The target is a LuxR-family regulatory protein from Thermoflexibacter ruber, and the sequence used here may be a single domain of it. The binder is a nanobody.

Target sequence: MLNPANPLTKTEQRIFEVIGSGIISNKAIGNRLSISQHTVKNHKENIKQKLKLTTCQELLELAVQSKQFSPEEKTEE

Starting nanobody: QVQLQESGGGLVQPGGSLRLSCAASGSISSILFMGWYRQPPGKQREWVATIASSGRTYYADSVKGRFAISRDNAKNTVYLQMNDLKPEDTAVYYCNAQDDDDDSWGQGTQVTVSS

The site on the target centers on a short loop, Gly22 to Ser25, and a helix face bearing Cys56, Gln57, Leu60, Glu61, Val64 and Gln68. Nearby helical residues, including Ser21, Asn26, Lys27 and Lys44, complete it. The nanobody meets this surface with its framework and its three binding loops, CDR1, CDR2 and CDR3.

All structures here are models, so every effect on binding is a prediction rather than a measurement. Each trial makes one or more swaps in the incumbent, the best design so far, and is compared with it.

Trial 1 is Y59N/D101N. The backbone of binder Tyr59 hydrogen-bonds to target Gln68, while binder Asp101 makes backbone-to-backbone bonds with target Asn26 and Lys27 and also bonds to Asn26 through its side chain. Predicted affinity holds about level, and the starting design remains the incumbent. Asn59 has no steady contact, but Asn101 keeps the aspartate's bonds, which suggests that they do not need a negative charge.

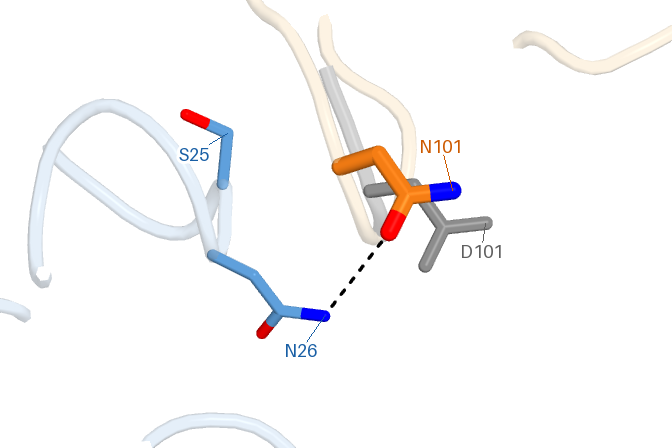
D101N beside target Ser25 and Asn26, with the old side chain in gray, the new one in orange and target residues in blue. Only one of the repeated predictions is pictured each time, with dashes for its possible hydrogen bonds; the text goes by what most predictions agree on, which may be fewer bonds.

Trial 2, Q98D, shortens a CDR3 side chain and makes it acidic. Binder Gln98 hydrogen-bonds to the target backbone at Gly22, Ile24 and Ser25, and rests against Ile23 and Ile24. The swap is predicted to destabilize the complex and is dropped. The variant cannot be placed reliably on the target, so its contacts are unknown. Aspartate probably lacks the reach, and it has no amide NH to donate to a backbone carbonyl.

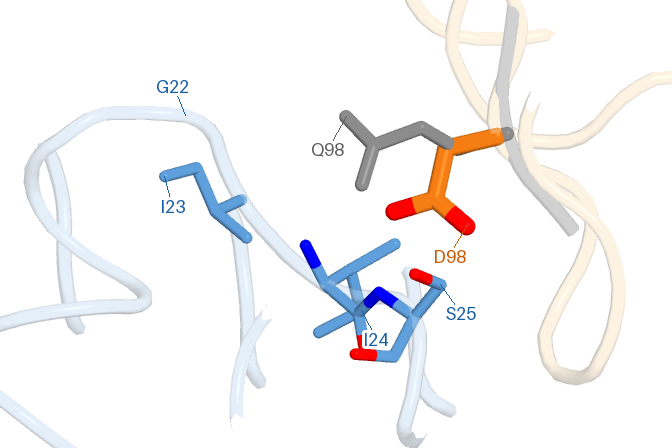
Q98D with target Gly22 to Ser25, the variant overlaid on the earlier design's pose.

Trial 3 combines M34R/Y58F. Binder Met34 has no steady contact with the target, and binder Tyr58 lies against target Glu61. Predicted affinity rises, and both swaps enter the incumbent. Arg34 also makes no steady contact, while Phe58 touches target Val64 as well as Glu61. A ring without the hydroxyl may suit this partly nonpolar helix face, but the swaps come together and neither can take the credit alone.

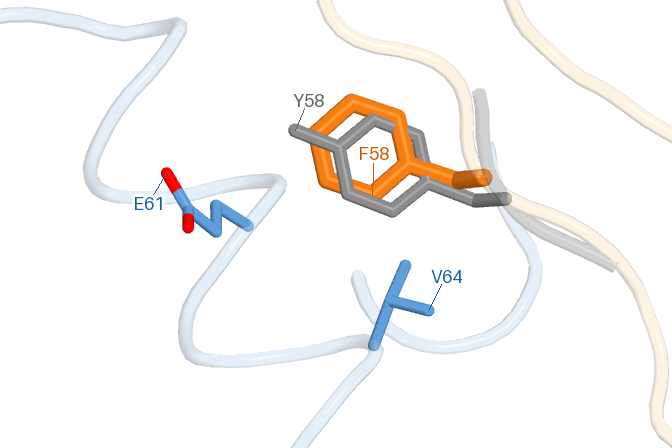
Y58F beside target Glu61 and Val64.

In trial 4, R56K exchanges the CDR2 arginine that forms a salt bridge with target Glu61. Predicted affinity is essentially unchanged, so the incumbent keeps Arg56. Lys56 lies along Glu61 and preserves the bridge. Either positive side chain appears able to serve this partner.

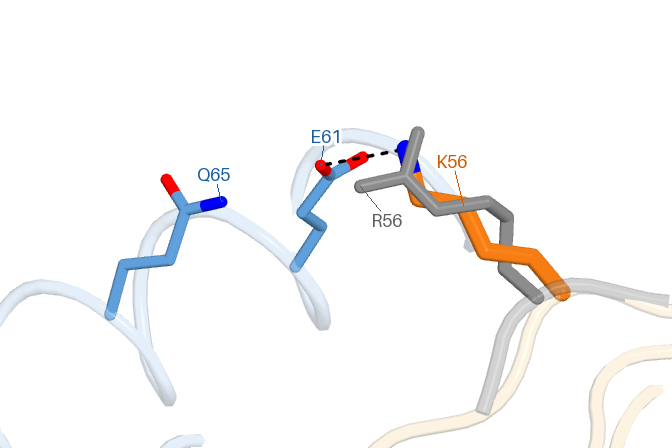
R56K near target Glu61 and Gln65.

Trial 5 is S54L/Q98Y. Binder Ser54 only grazes target Gln57, whereas binder Gln98 bonds to the backbone of the target loop and leans on Ile24. Predicted affinity falls sharply, and the pair is discarded. No dependable binding arrangement emerges. A bulky tyrosine is unlikely to reproduce the glutamine's bonding geometry, although Leu54 may share the blame.

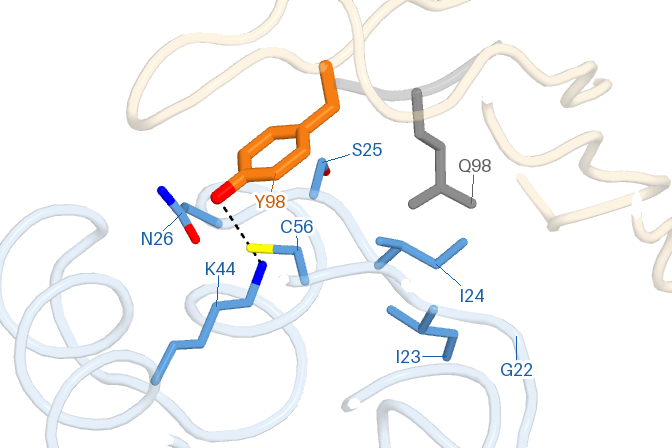
Q98Y with target Gly22 to Asn26, Lys44 and Cys56.

Trial 6 makes the CDR1 swap F33N. The binder's Phe33 ring sits against target Ile24, Cys56, Gln57 and Leu60, spanning loop and helix. This swap is predicted to destabilize the complex, and Phe33 stays. The model is too uncertain to assign new contacts, but a small polar amide would plausibly leave this largely hydrophobic patch poorly covered.

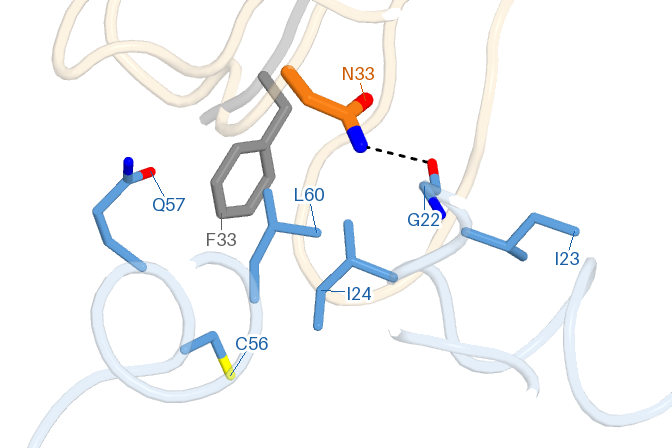
F33N among target Gly22 to Ile24, Cys56, Gln57 and Leu60.

Trial 7, D101Y, replaces the binder aspartate that bonds to target Asn26 and Lys27. Predicted affinity falls, leaving the incumbent in place. Tyr101 keeps the backbone bond to Lys27 but loses the bonds to Asn26, and farther away binder Tyr59 loses its bond to target Gln68. The large ring may shift how the whole nanobody sits.

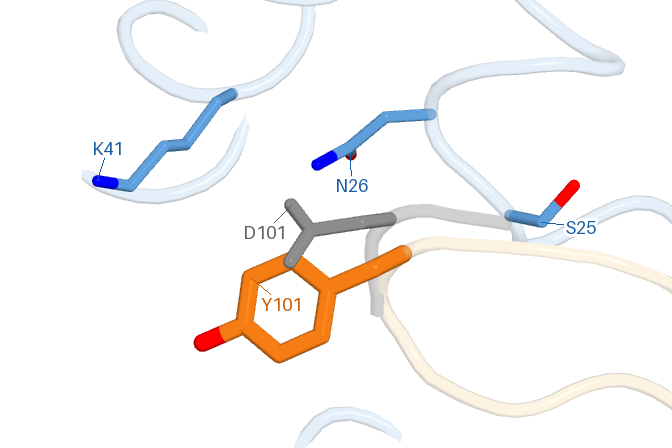
D101Y near target Ser25, Asn26 and Lys41.

Trial 8 is D103I, at a CDR3 position that brushes target Ser25 and Ala28. The predicted stability of the complex hardly moves, and the swap is not kept. Ile103 lightly touches the same residues and target Ile23. Elsewhere, binder Tyr37 gains a hydrogen bond to the backbone of target Ser21, and binder Asp102 meets target Lys27. Extra contacts in a model need not add up to higher predicted affinity.

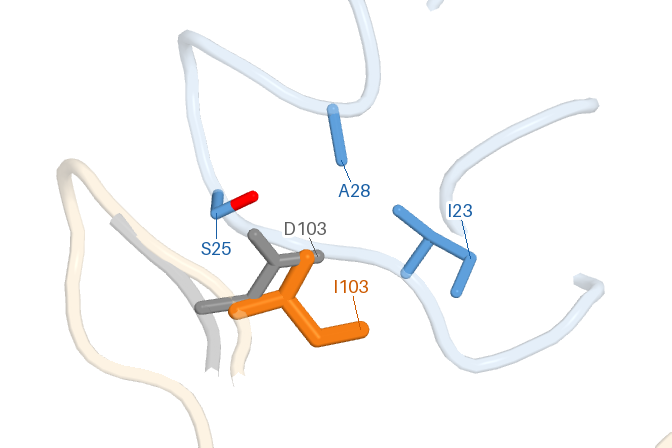
D103I beside target Ile23, Ser25 and Ala28.

In trial 9, Q98E puts an acid of nearly the same shape in place of the binder amide that bonds to target Gly22, Ile24 and Ser25. Predicted affinity falls, so Gln98 remains. Glu98 still bonds to the backbone of Ile24 and Ser25, but not Gly22. Binder Phe58 also loses target Val64, and binder Asp101 loses its backbone bond to target Asn26. Since length is preserved, the likely cost is the missing hydrogen-bond donor, the added charge, or both.

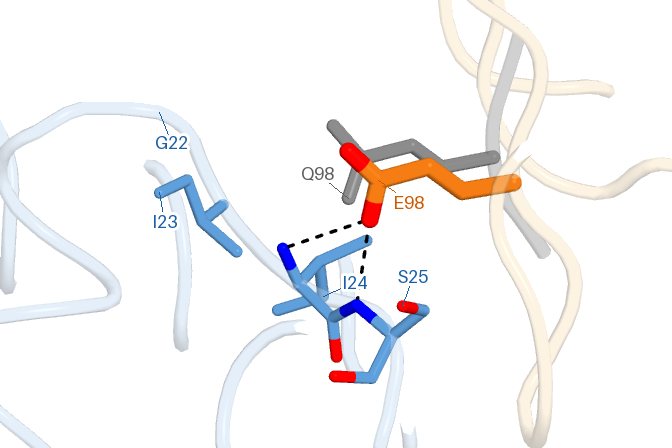
Q98E against the target loop from Gly22 to Ser25.

Trial 10, L32K, changes a CDR1 leucine in glancing contact with target Cys56 and Gln57. The swap is predicted to stabilize the complex greatly, and this variant becomes the incumbent. Lys32 has no steady target contact. Binder Asp100 loses its salt bridge and backbone hydrogen bond to target Lys44, but it also no longer sits near the like charge of target Glu45. Relief of that repulsion may help, as may a polar residue at the rim, though the contacts do not explain so large a gain.

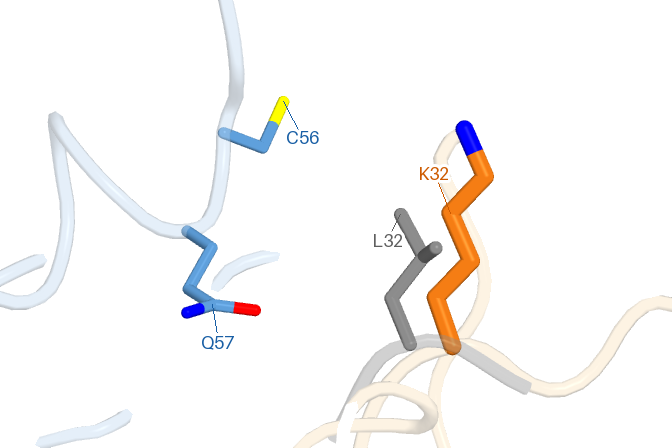
L32K near target Cys56 and Gln57.

Trial 11 is F58I/D101S. In the new incumbent, binder Phe58 rests on target Leu60 and Glu61, and binder Asp101 makes a backbone bond with target Lys27. Predicted affinity falls steeply, and neither swap is kept. Ile58 touches Leu60, Glu61 and Val64 on the target, and Ser101 retains the backbone bond, so the contacts offer no clear explanation. A flat ring may fit the helix better than a branched chain, but the serine's effect cannot be separated out.

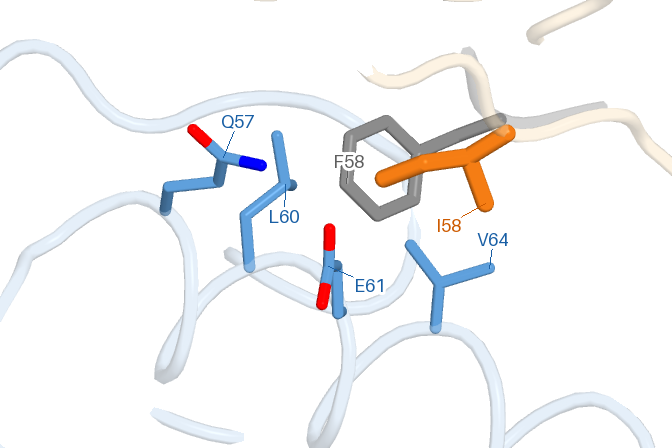
F58I with target Gln57, Leu60, Glu61 and Val64.

Trial 12 places leucines in CDR2 through S54L/R56L. Binder Ser54 now hydrogen-bonds to target Gln57, and binder Arg56 pairs with target Glu61. The swaps are predicted to destabilize the complex strongly and are set aside. Leu54 lies against Gln57, while Leu56 only skims Gln57 and Glu61. Hydrocarbon side chains can supply neither the hydrogen bond nor the salt bridge, and either loss could matter.

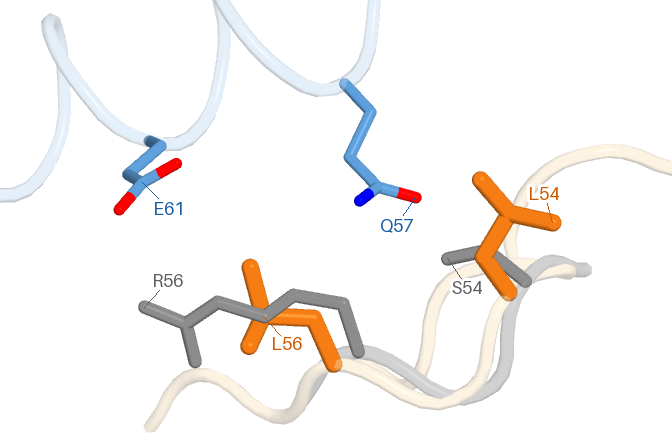
S54L/R56L beside target Gln57 and Glu61.

Trial 13, F58Y/D101V, alters the binder ring on target Leu60 and Glu61 along with the residue whose backbone bonds to target Lys27. There is little change in predicted affinity, and the incumbent stands. Tyr58 keeps the ring contacts and adds a hydrogen bond to Glu61. Val101 makes backbone bonds with target Asn26 and Lys27, and binder Asp100 regains its backbone bond to target Lys44. Unless the swaps offset each other, position 58 accepts either ring and position 101 can do without an acid.

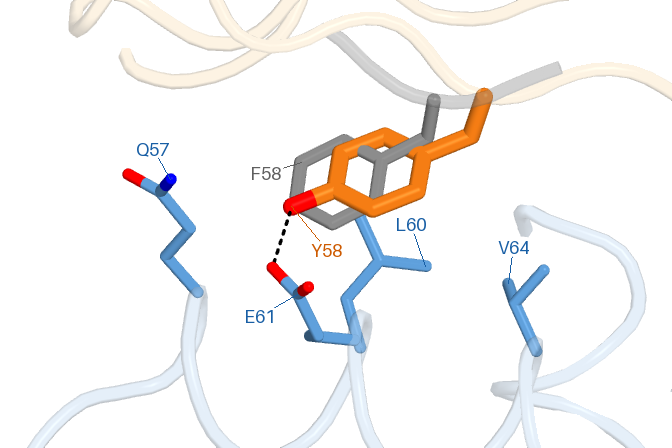
F58Y with target Gln57, Leu60, Glu61 and Val64.

Trial 14 pairs Q98F/D103H. Binder Gln98 holds the target loop by its backbone, and binder Asp103 makes faint contact with target Ser25 and Ala28. Predicted affinity falls a long way, and both swaps are rejected. The nanobody finds no trustworthy placement. Phenylalanine cannot make the glutamine's side-chain hydrogen bonds, which fits the other results at 98, though His103 may contribute.

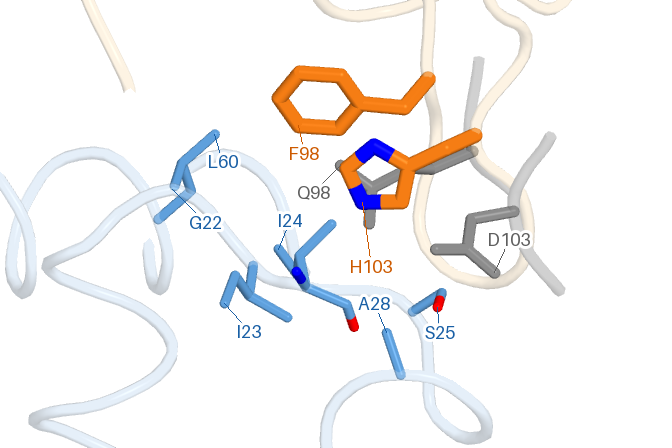
Q98F/D103H with target Gly22 to Ser25, Ala28 and Leu60.

In trial 15, F33H puts a smaller, more polar ring where binder Phe33 covers target Ile24, Cys56, Gln57 and Leu60. A large fall in predicted affinity follows, so the phenylalanine is retained. His33 reaches Ile24 and Gln57 but loses Cys56 and Leu60. Taken with F33N, this suggests that the patch needs hydrophobic bulk and that aromatic character alone is not enough.

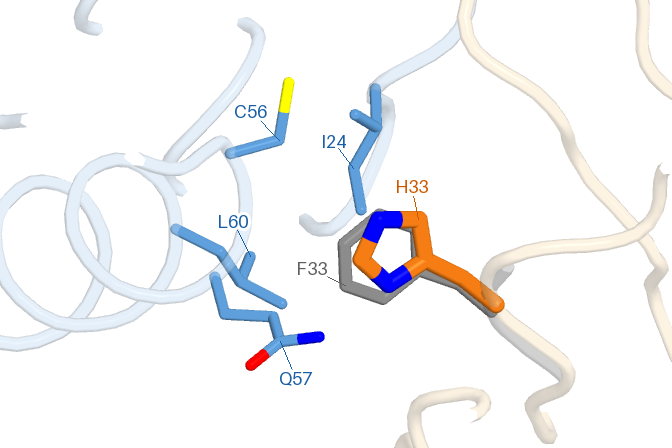
F33H among target Ile24, Cys56, Gln57 and Leu60.

Trial 16 is R56W/D101L, changing the binder's salt-bridge partner for target Glu61 and its backbone partner for target Lys27. Together the swaps are predicted to destabilize the complex severely, and they go no further. Trp56 settles against target Gln57 and the salt bridge disappears, while Leu101 keeps the backbone bond. The lost charge pair is the more visible cause, but added bulk at 101 could also cost something.

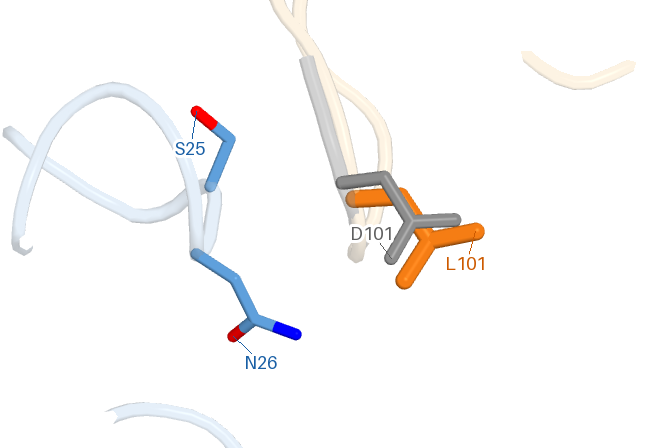
D101L beside target Ser25 and Asn26.

Trial 17 makes R56L/F58A. Both original binder residues meet target Glu61, the arginine by charge and the phenylalanine with a ring that also covers target Leu60. Predicted affinity falls heavily, and the incumbent is unchanged. Leu56 touches Glu61 without pairing with its charge, and Ala58 contacts only target Val64. The hydrogen bond to target Gln57 passes from binder Ser54 to Ser53. Losing bridge and ring together probably loosens CDR2's hold on the helix.

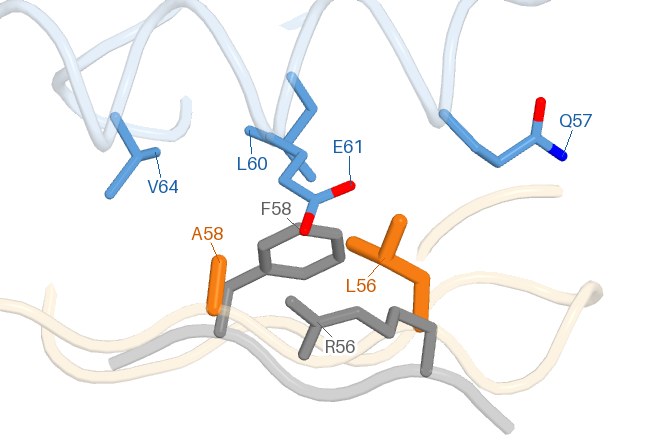
R56L/F58A with target Gln57, Leu60, Glu61 and Val64.

Trial 18, S54D/F58R, introduces charges where binder Ser54 bonds to target Gln57 and binder Phe58 lies over target Leu60 and Glu61. The pair is predicted to destabilize the complex greatly and is not adopted. Its position on the target is too uncertain to read contacts from. Arginine might seem a natural partner for Glu61, but it may cover Leu60 poorly, and the effect of Asp54 is not isolated.

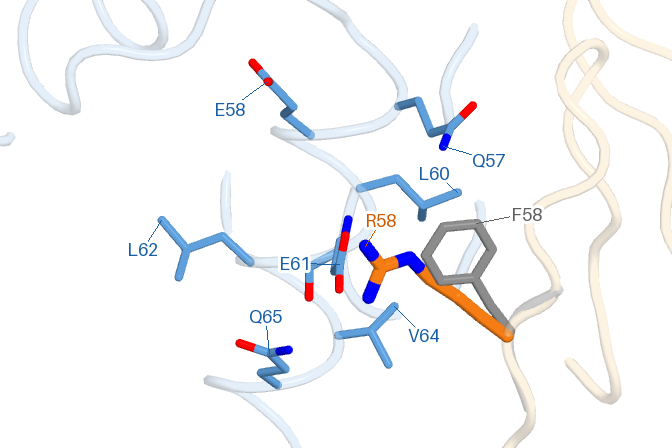
F58R near target Gln57, Leu60, Glu61, Val64 and their neighbors, the variant overlaid on the earlier design's pose.

Trial 19 is D99L, at a CDR3 aspartate that just reaches target Ser25. Predicted affinity falls sharply, so Asp99 stays. Leu99 makes no steady target contact, and losing so slight a touch does not account for the result. The aspartate may help shape the binder loop that presents Gln98 and Asp100.

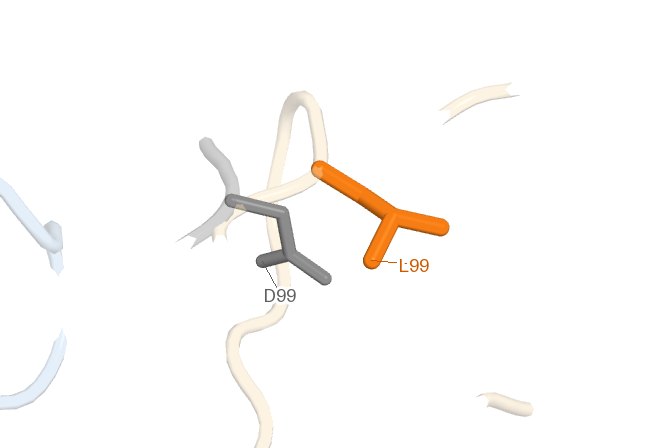
D99L, with no target residue close enough to be drawn.

The best design overall is the incumbent from trial 10, which carries L32K/M34R/Y58F. Its predicted affinity is far above that of the starting nanobody, and its interface is modeled with moderate confidence.

Final nanobody: QVQLQESGGGLVQPGGSLRLSCAASGSISSIKFRGWYRQPPGKQREWVATIASSGRTFYADSVKGRFAISRDNAKNTVYLQMNDLKPEDTAVYYCNAQDDDDDSWGQGTQVTVSS

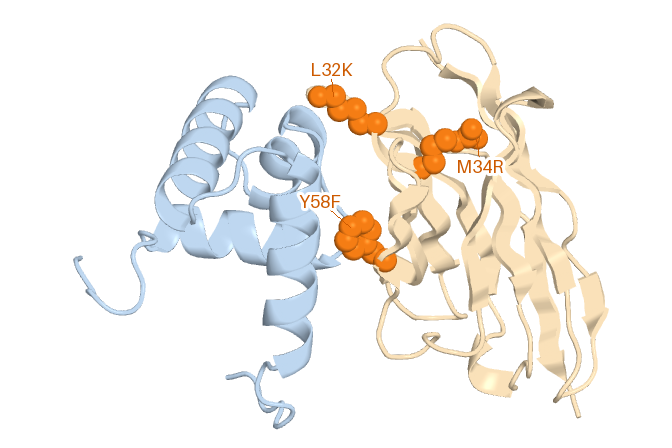
The whole final complex, with the target in pale blue, the binder in pale orange and the side chains that differ from the start as orange spheres.

Against this target, the predictions favor a binder that hydrogen-bonds to the loop backbone while covering the adjacent helix face. Binder position 98 calls for glutamine, whose neutral amide can both donate and accept hydrogen bonds along target Gly22, Ile24 and Ser25. Position 33 calls for a hydrophobic ring, phenylalanine, across target Ile24, Cys56, Gln57 and Leu60. In CDR2, the favored pattern is arginine or lysine at 56 facing target Glu61, phenylalanine or tyrosine at 58 over target Leu60, and serine at 54 beside target Gln57. The evidence against other residues at those CDR2 positions comes from paired swaps, so it is less certain.

Other contacts surround this core in the final model. Binder Tyr37 bonds to the backbone of target Gly22, binder Trp47 covers target Ser21, Gly22 and Val64, and binder Tyr59, Asp61 and Lys64 bond to target Gln68. Binder Asp100 and Asp101 engage target Asn26 and Lys27 through their backbones, which may be why 101 tolerates asparagine or valine in the pairs tried. The predictions also strongly favor lysine over leucine at binder position 32 and aspartate over leucine at 99, although neither makes much direct contact.

The changes to avoid, by these predictions, are acids at 98, smaller polar residues at 33, leucine at 99 and tyrosine at 101. With less certainty, they also argue against aromatic rings at 98, loss of the positive charge at 56 and loss of the ring at 58.